# Mutating a minibinder against RamA

The target is the DNA-binding transcriptional regulator RamA from Pantoea coffeiphila.

Target sequence: MDFQQETVDDILPWIDEHIGLPLHIQDVAARSGYSKWYFQRLFRQRMNQTLGSYIRERRLYYASQDLALTELTVLDIALRYGFESQQSFTRLFTRYFKAPPARWRRTQR

Starting binder sequence: MSPAALILILFIFNFLFNHDEDFYPFAGRGDTNPDGTDFDDEEDAALEALFELEEEAAESGDADLREAYLILVAEFIRRQQ

Predicted starting complex, target first:
Amino acid sequence: MDFQQETVDDILPWIDEHIGLPLHIQDVAARSGYSKWYFQRLFRQRMNQTLGSYIRERRLYYASQDLALTELTVLDIALRYGFESQQSFTRLFTRYFKAPPARWRRTQR
Amino acid sequence: MSPAALILILFIFNFLFNHDEDFYPFAGRGDTNPDGTDFDDEEDAALEALFELEEEAAESGDADLREAYLILVAEFIRRQQ
């Protein structure tokens, strides 16, 4: 029996499609057909960053677009992209963008 | 063994054997993952250190370093179960 094999590149659109849903390593790895360890290693080799780091950055990227392009509240945006609270989202967003979400939004207008 | 490799080993070891969810009970109740996602910053850092250690072992050809890497990887995999 041959395991179905998917490349990292084939998984990237799937990650974007599911960016607002739970993305556990076992679910991503199962999609790929590889073990948890082997997929994470393959991902790091292909993308030069860990799977977790990539997902975090994609969620922040999509959140930043909603901040700039919509009137959704910071809380609504945080929940849309899988953050458990506005506080957690604000801390991570600020670390990445160097400004809190509401302040950053104002600079984009 | 280079000082950089030793630092990686100690960091990975500390994560695997001294990282205790009870150590962060109040900082991480409902928010045990500091970034509020499915992935843990400390686990991601340990994983990156493992990949860096793999590269160092391959470049050096140091059999002891390779053995240390394999031991740490085996424990990391066991904990992901």

All structures and binding effects described here are computed, not measured in a laboratory.

## Round 1: p.Val73Lys

Binder Val73, in helix 3, rests against target Trp37. With p.Val73Lys, the binder is predicted to hold the target more tightly, and this variant becomes the incumbent, the design that further mutations build on.

Lys73 still contacts Trp37, and binder Asp38 gains a hydrogen bond to target His24. The long hydrocarbon stem of lysine may suit the indole ring better than short, branched valine.

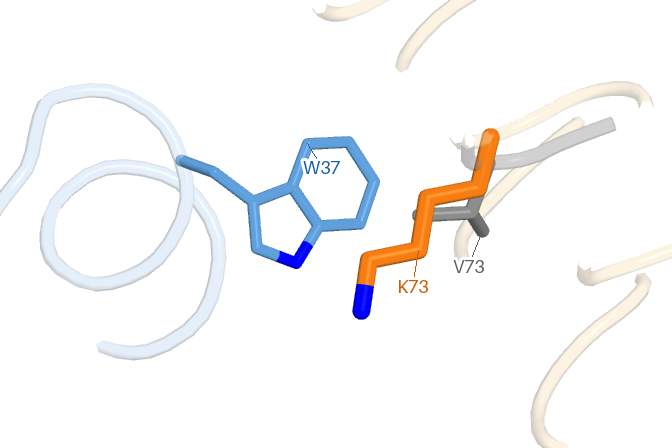
p.Val73Lys beside target Trp37, with the old side chain gray, the new one orange and the target blue. Dashes in these pictures mark polar contacts in a single prediction; the text counts only contacts that most of the models share.

## Round 2: p.Phe51Leu, p.Tyr69Phe, p.Ile77Leu

Binder Phe51, in helix 2, contacts target Trp37, Gln40, Arg41 and Arg44. In binder helix 3, Tyr69 grazes Trp37 and Ile77 lies against it. Applied to the incumbent, these mutations favor binding in the model, and all are carried forward.

The pose shifts. Leu51 gives up Gln40, Phe69 settles against Trp37, and Leu77 adds contact and a backbone hydrogen bond with target Lys36. Binder Glu54 gains a hydrogen bond to Trp37, while binder Asp38 loses target His24. A closer fit around the tryptophan may explain the gain, though no single mutation can be credited.

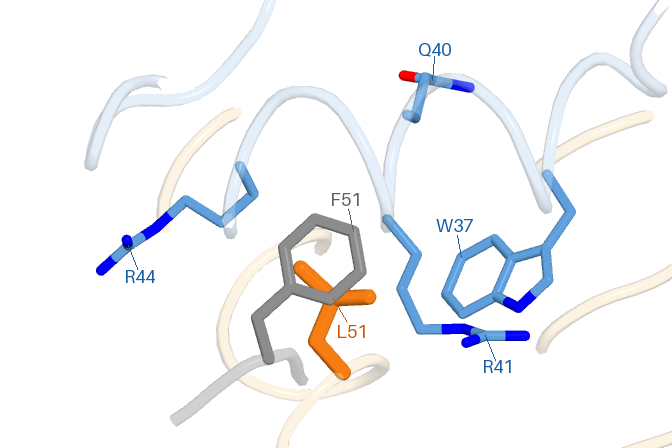
p.Phe51Leu with target Trp37, Gln40, Arg41 and Arg44.

## Round 3: p.Lys73His, p.Leu77Phe, p.Gln81Asp

Binder Lys73 and Leu77 touch target Trp37, Leu77 also engages Lys36, and the binder's terminal Gln81 pairs its backbone with target Ile25 and Gln26. There is reason to expect far weaker binding from these mutations, so the incumbent stays.

No reliable pose emerges. Rigid rings at positions 73 and 77 might crowd Trp37.

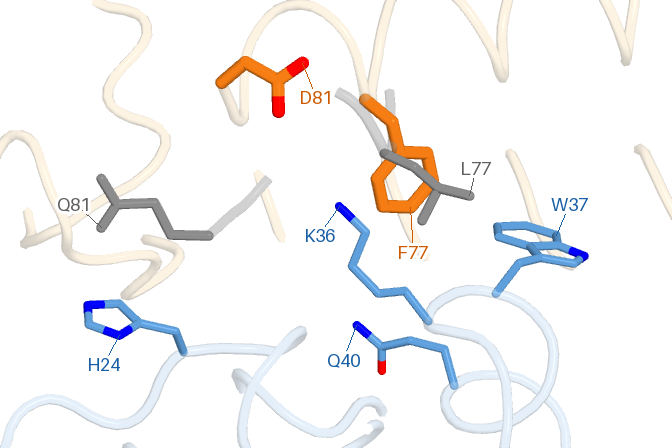
p.Leu77Phe and p.Gln81Asp with target His24, Lys36, Trp37 and Gln40.

## Round 4: p.Gly30Tyr, p.Asp41Glu, p.Lys73Met

The backbone of binder loop residue Gly30 hydrogen-bonds to target Arg91, Asp41 in helix 2 forms a salt bridge with target Arg95, and Lys73 touches target Trp37. This variant is predicted to bind about as tightly as the incumbent and is not adopted.

In a shifted pose, Tyr30 has no stable contact, Glu41 keeps the bridge and Met73 stays on Trp37. Position 73 may need a flexible chain more than a charge.

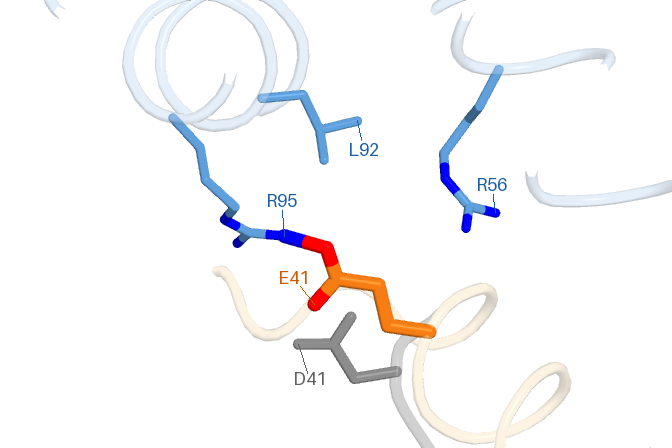
p.Asp41Glu with target Arg56, Leu92 and Arg95.

## Round 5: p.Glu48Asp, p.Glu54Met, p.Leu77Lys

In binder helix 2, Glu48 bridges to target Arg44 and touches Thr50, while Glu54 engages target Arg41 and Trp37. Binder Leu77 meets target Lys36 and Trp37. Modeling suggests that these mutations greatly loosen binding, and they are dropped.

The binder cannot be placed with confidence. Shortening one acid, removing another and putting lysine beside Lys36 could all spoil the match to this positively charged surface.

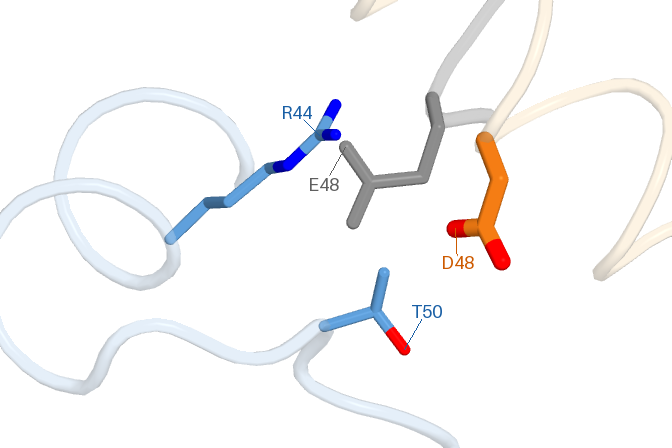
p.Glu48Asp with target Arg44 and Thr50.

## Round 6: p.Asp41Glu

Binder Asp41, the partner of target Arg95, now changes alone. The computed complex is likely about as tight as the incumbent's, so Asp41 stays.

Glu41 preserves the salt bridge, while the pose shifts and binder Gln81 loses its bond to target Gln26. The flexible arginine apparently accommodates either acid.

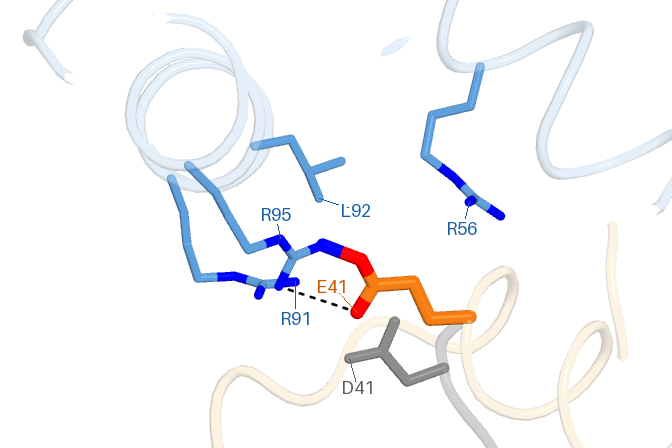
p.Asp41Glu with target Arg56, Arg91, Leu92 and Arg95.

## Round 7: p.Arg29Glu, p.Thr32Glu, p.Asp41Glu

Binder loop residue Arg29 touches target Phe83, bonds to the Gly82 backbone and sits near the like-charged Arg59. Binder Thr32 brushes target Arg91, and Asp41 pairs with target Arg95. With these mutations, the binder is predicted to bind much like the incumbent, which remains.

The pose moves, Glu41 keeps its bridge, and neither loop glutamate finds a steady partner. Relief of repulsion may offset the lost contacts.

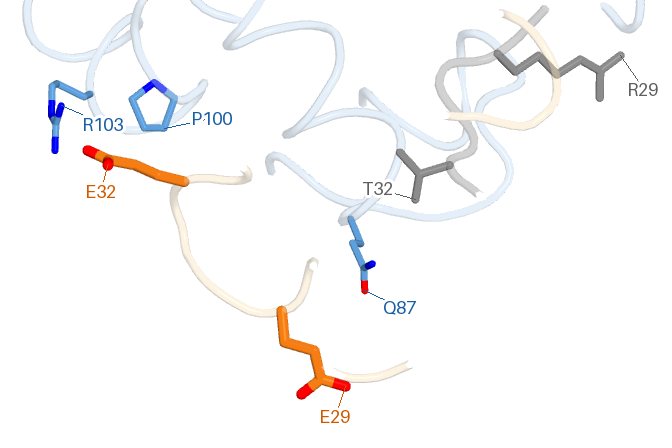
p.Arg29Glu and p.Thr32Glu with target Gln87, Pro100 and Arg103, the old binder overlaid on the new pose.

## Round 8: p.Asp38Glu, p.Leu47Ala, p.Leu51Phe

Binder loop residue Asp38 bridges to target Arg95. In helix 2, Leu47 contacts target Trp37, Gln40 and Thr50, and Leu51 contacts target Trp37, Arg41 and Arg44. Applied to the incumbent, these mutations strongly disfavor predicted binding and are discarded.

In the altered pose, Glu38 switches to target Arg91, Phe51 regains Gln40, and Ala47 only skims Trp37. Lost hydrophobic bulk at position 47 is a plausible cause, but it is not isolated.

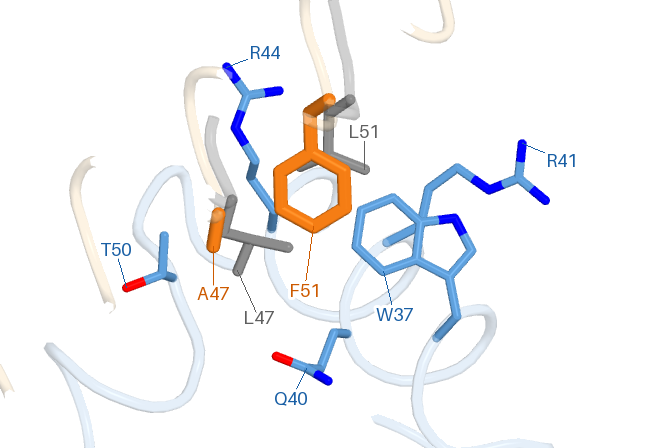
p.Leu51Phe and p.Leu47Ala with target Trp37, Gln40, Arg41, Arg44 and Thr50.

## Round 9: p.Asp38Pro, p.Leu50Lys, p.Glu54Pro

Binder Asp38 pairs with target Arg95, Leu50 in helix 2 leans on target Trp37, and Glu54 engages both that ring and target Arg41. These mutations are expected to make binding much weaker, and the incumbent stands.

There is no dependable pose. Proline at position 54 removes the acid and probably disrupts the helix, while Lys50 puts charge into a hydrophobic contact.

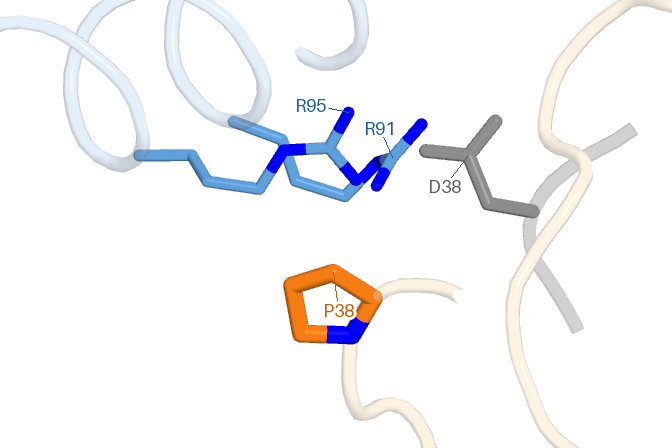
p.Asp38Pro with target Arg91 and Arg95, the variant overlaid on the earlier pose.

## Round 10: p.Leu47Ile, p.Leu51Ala, p.Gln81Leu

Binder Leu47 and Leu51 lie against target Trp37 and its neighbors, and Gln81 bonds to the target backbone at Ile25 and Gln26. This variant is predicted to bind far less tightly than the incumbent and is set aside.

Its placement is uncertain. Beta-branching at position 47 and a small side chain at 51 may leave Trp37 poorly covered.

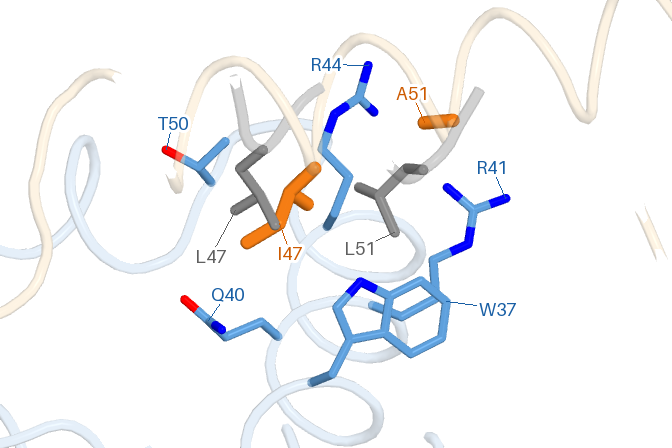
p.Leu47Ile and p.Leu51Ala with target Trp37, Gln40, Arg41, Arg44 and Thr50.

## Round 11: p.Asp41Asn, p.Leu47Gln, p.Leu50Ile

Binder Asp41 bridges to target Arg95, while Leu47 and Leu50 both contact target Trp37. The model suggests that these mutations loosen binding sharply, so none is kept.

Without a trustworthy pose, the reason is conjecture: Asn41 lacks the charge for a salt bridge, and Gln47 makes a nonpolar contact polar.

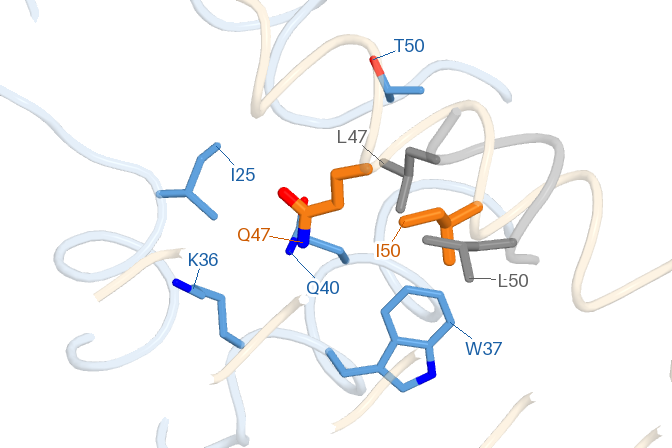
p.Leu47Gln and p.Leu50Ile with target Ile25, Lys36, Trp37, Gln40 and Thr50, the variant overlaid on the earlier pose.

## Round 12: p.Leu51Arg

Binder Leu51 sits among target Trp37, Arg41 and Arg44. The computed complex bearing p.Leu51Arg is likely far looser than the incumbent's, so leucine stays.

No clear pose results, but here the loss belongs to one mutation. The new arginine probably repels the target arginines beside it.

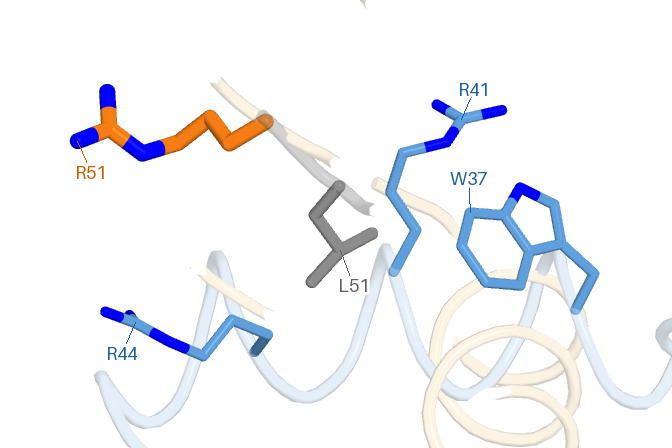
p.Leu51Arg with target Trp37, Arg41 and Arg44, the variant overlaid on the earlier pose.

## Round 13: p.Arg29Gln, p.Asp41Gly, p.Gln80Asn

Binder Arg29 contacts target Gly82 and Phe83, and Asp41 pairs with target Arg95. Gln80, in the binder's tail, touches target Ile25 and hydrogen-bonds to Lys36 and Gln40. With these mutations, predicted binding is much looser, and the incumbent holds.

The pose shifts, Gln29 has no lasting contact, and Gly41 loses the bridge. Asn80 retains only its backbone bond to Lys36, which binder Leu77 releases. Both the missing acid and the shorter amide may contribute.

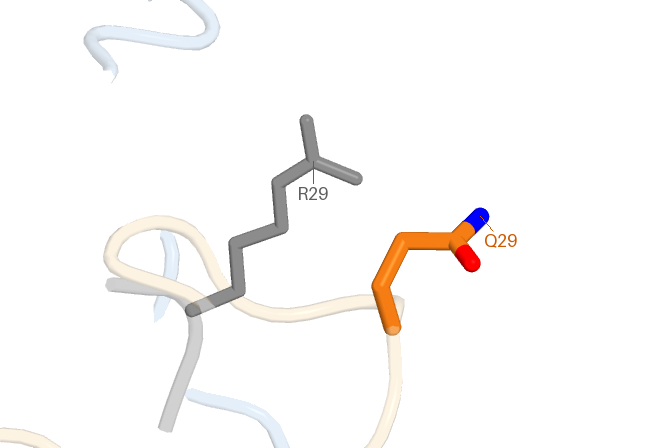
p.Arg29Gln, the old binder overlaid on the new pose, with no target residue near enough to draw.

## Round 14: p.Asp38Gln, p.Phe39Arg, p.Ala68Thr

Binder Asp38 bridges to target Arg95, whereas Phe39 in helix 2 and Ala68 in helix 3 have no stable target contact. Applied to the incumbent, these mutations are predicted to favor binding, and all are carried forward.

The pose shifts, Gln38 only grazes Arg95, and neither Arg39 nor Thr68 finds a steady partner. The contacts do not explain the gain.

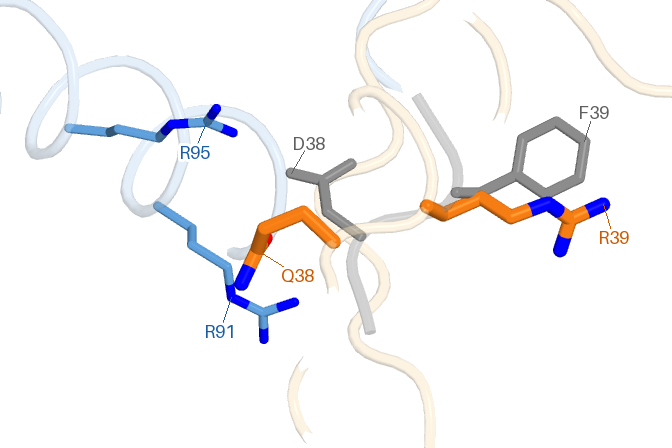
p.Asp38Gln and p.Phe39Arg with target Arg91 and Arg95.

## Round 15: p.Phe17Ala, p.Thr37Val, p.Glu75Ala

Binder Phe17 in helix 1, Thr37 in the loop and Glu75 in helix 3 make no consistent target contact. There is reason to expect neither stronger nor weaker binding from these mutations, and the incumbent is retained.

Val37 now meets target Ser88, Arg91 and Leu92, and binder Arg39 bridges to target Glu84. Added contacts evidently need not improve the prediction.

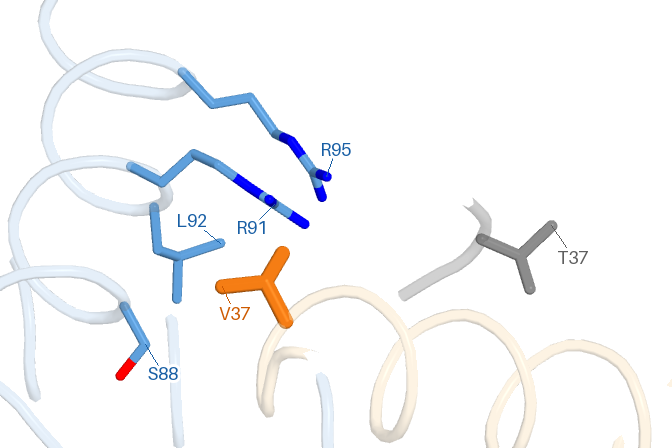
p.Thr37Val with target Ser88, Arg91, Leu92 and Arg95, the old binder overlaid on the new pose.

## Round 16: p.Phe26Trp, p.Phe69Val, p.Leu77Ile

Binder loop residue Phe26 nestles among target Leu23, His24, Ile25, Val28, Leu51, Gly52 and Ile55. Binder Phe69 and Leu77 contact target Trp37, with Leu77 also on Lys36. This variant is predicted to bind far less tightly than the incumbent and is dropped.

In the shifted pose, Trp26 and Val69 lose steady contact, while Ile77 keeps its partners. Tryptophan may be too large for the pocket, and valine too short to reach Trp37.

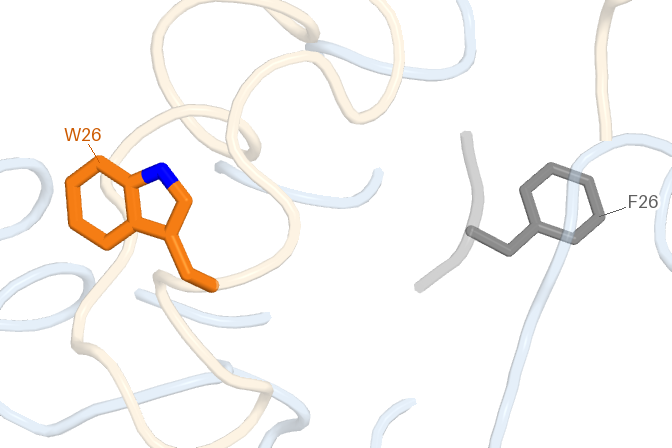
p.Phe26Trp, the old binder overlaid on the new pose, with no target residue near enough to draw.

## Final design: p.Asp38Gln, p.Phe39Arg, p.Phe51Leu, p.Ala68Thr, p.Tyr69Phe, p.Val73Lys, p.Ile77Leu

The round 14 design is the best overall, with a confidently modeled interface and far better predicted binding than the start.

Final sequence: MSPAALILILFIFNFLFNHDEDFYPFAGRGDTNPDGTQRDDEEDAALEALLELEEEAAESGDADLRETFLILKAEFLRRQQ

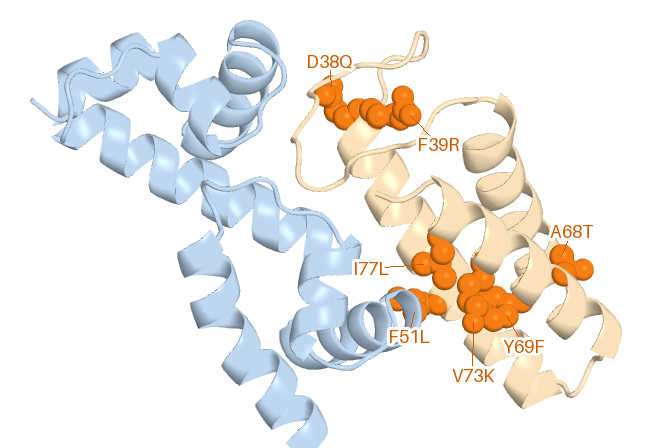
The final complex, with the target pale blue, the binder pale orange and side chains that differ from the start as orange spheres.

## What RamA wants from a binder

The predictions favor a hydrophobic collar around target Trp37: leucines at binder positions 47, 50, 51 and 77, phenylalanine at 69 and a long, flexible chain at 73. Binder Phe26 fills a separate, largely nonpolar pocket, and Gln80 hydrogen-bonds to target Lys36 and Gln40.

They also favor acids facing the target's arginines. Binder Asp40 and Asp44 meet Arg56, Glu48 meets Arg44, Glu54 meets Arg41, and either acid at position 41 meets Arg95.

The clearest thing to avoid is arginine at binder position 51. On the weaker evidence of combined mutations, the predictions also disfavor shrinking the collar leucines or making them polar, enlarging Phe26, shortening Gln80, removing the acids at 41 and 54, and placing proline in helix 2.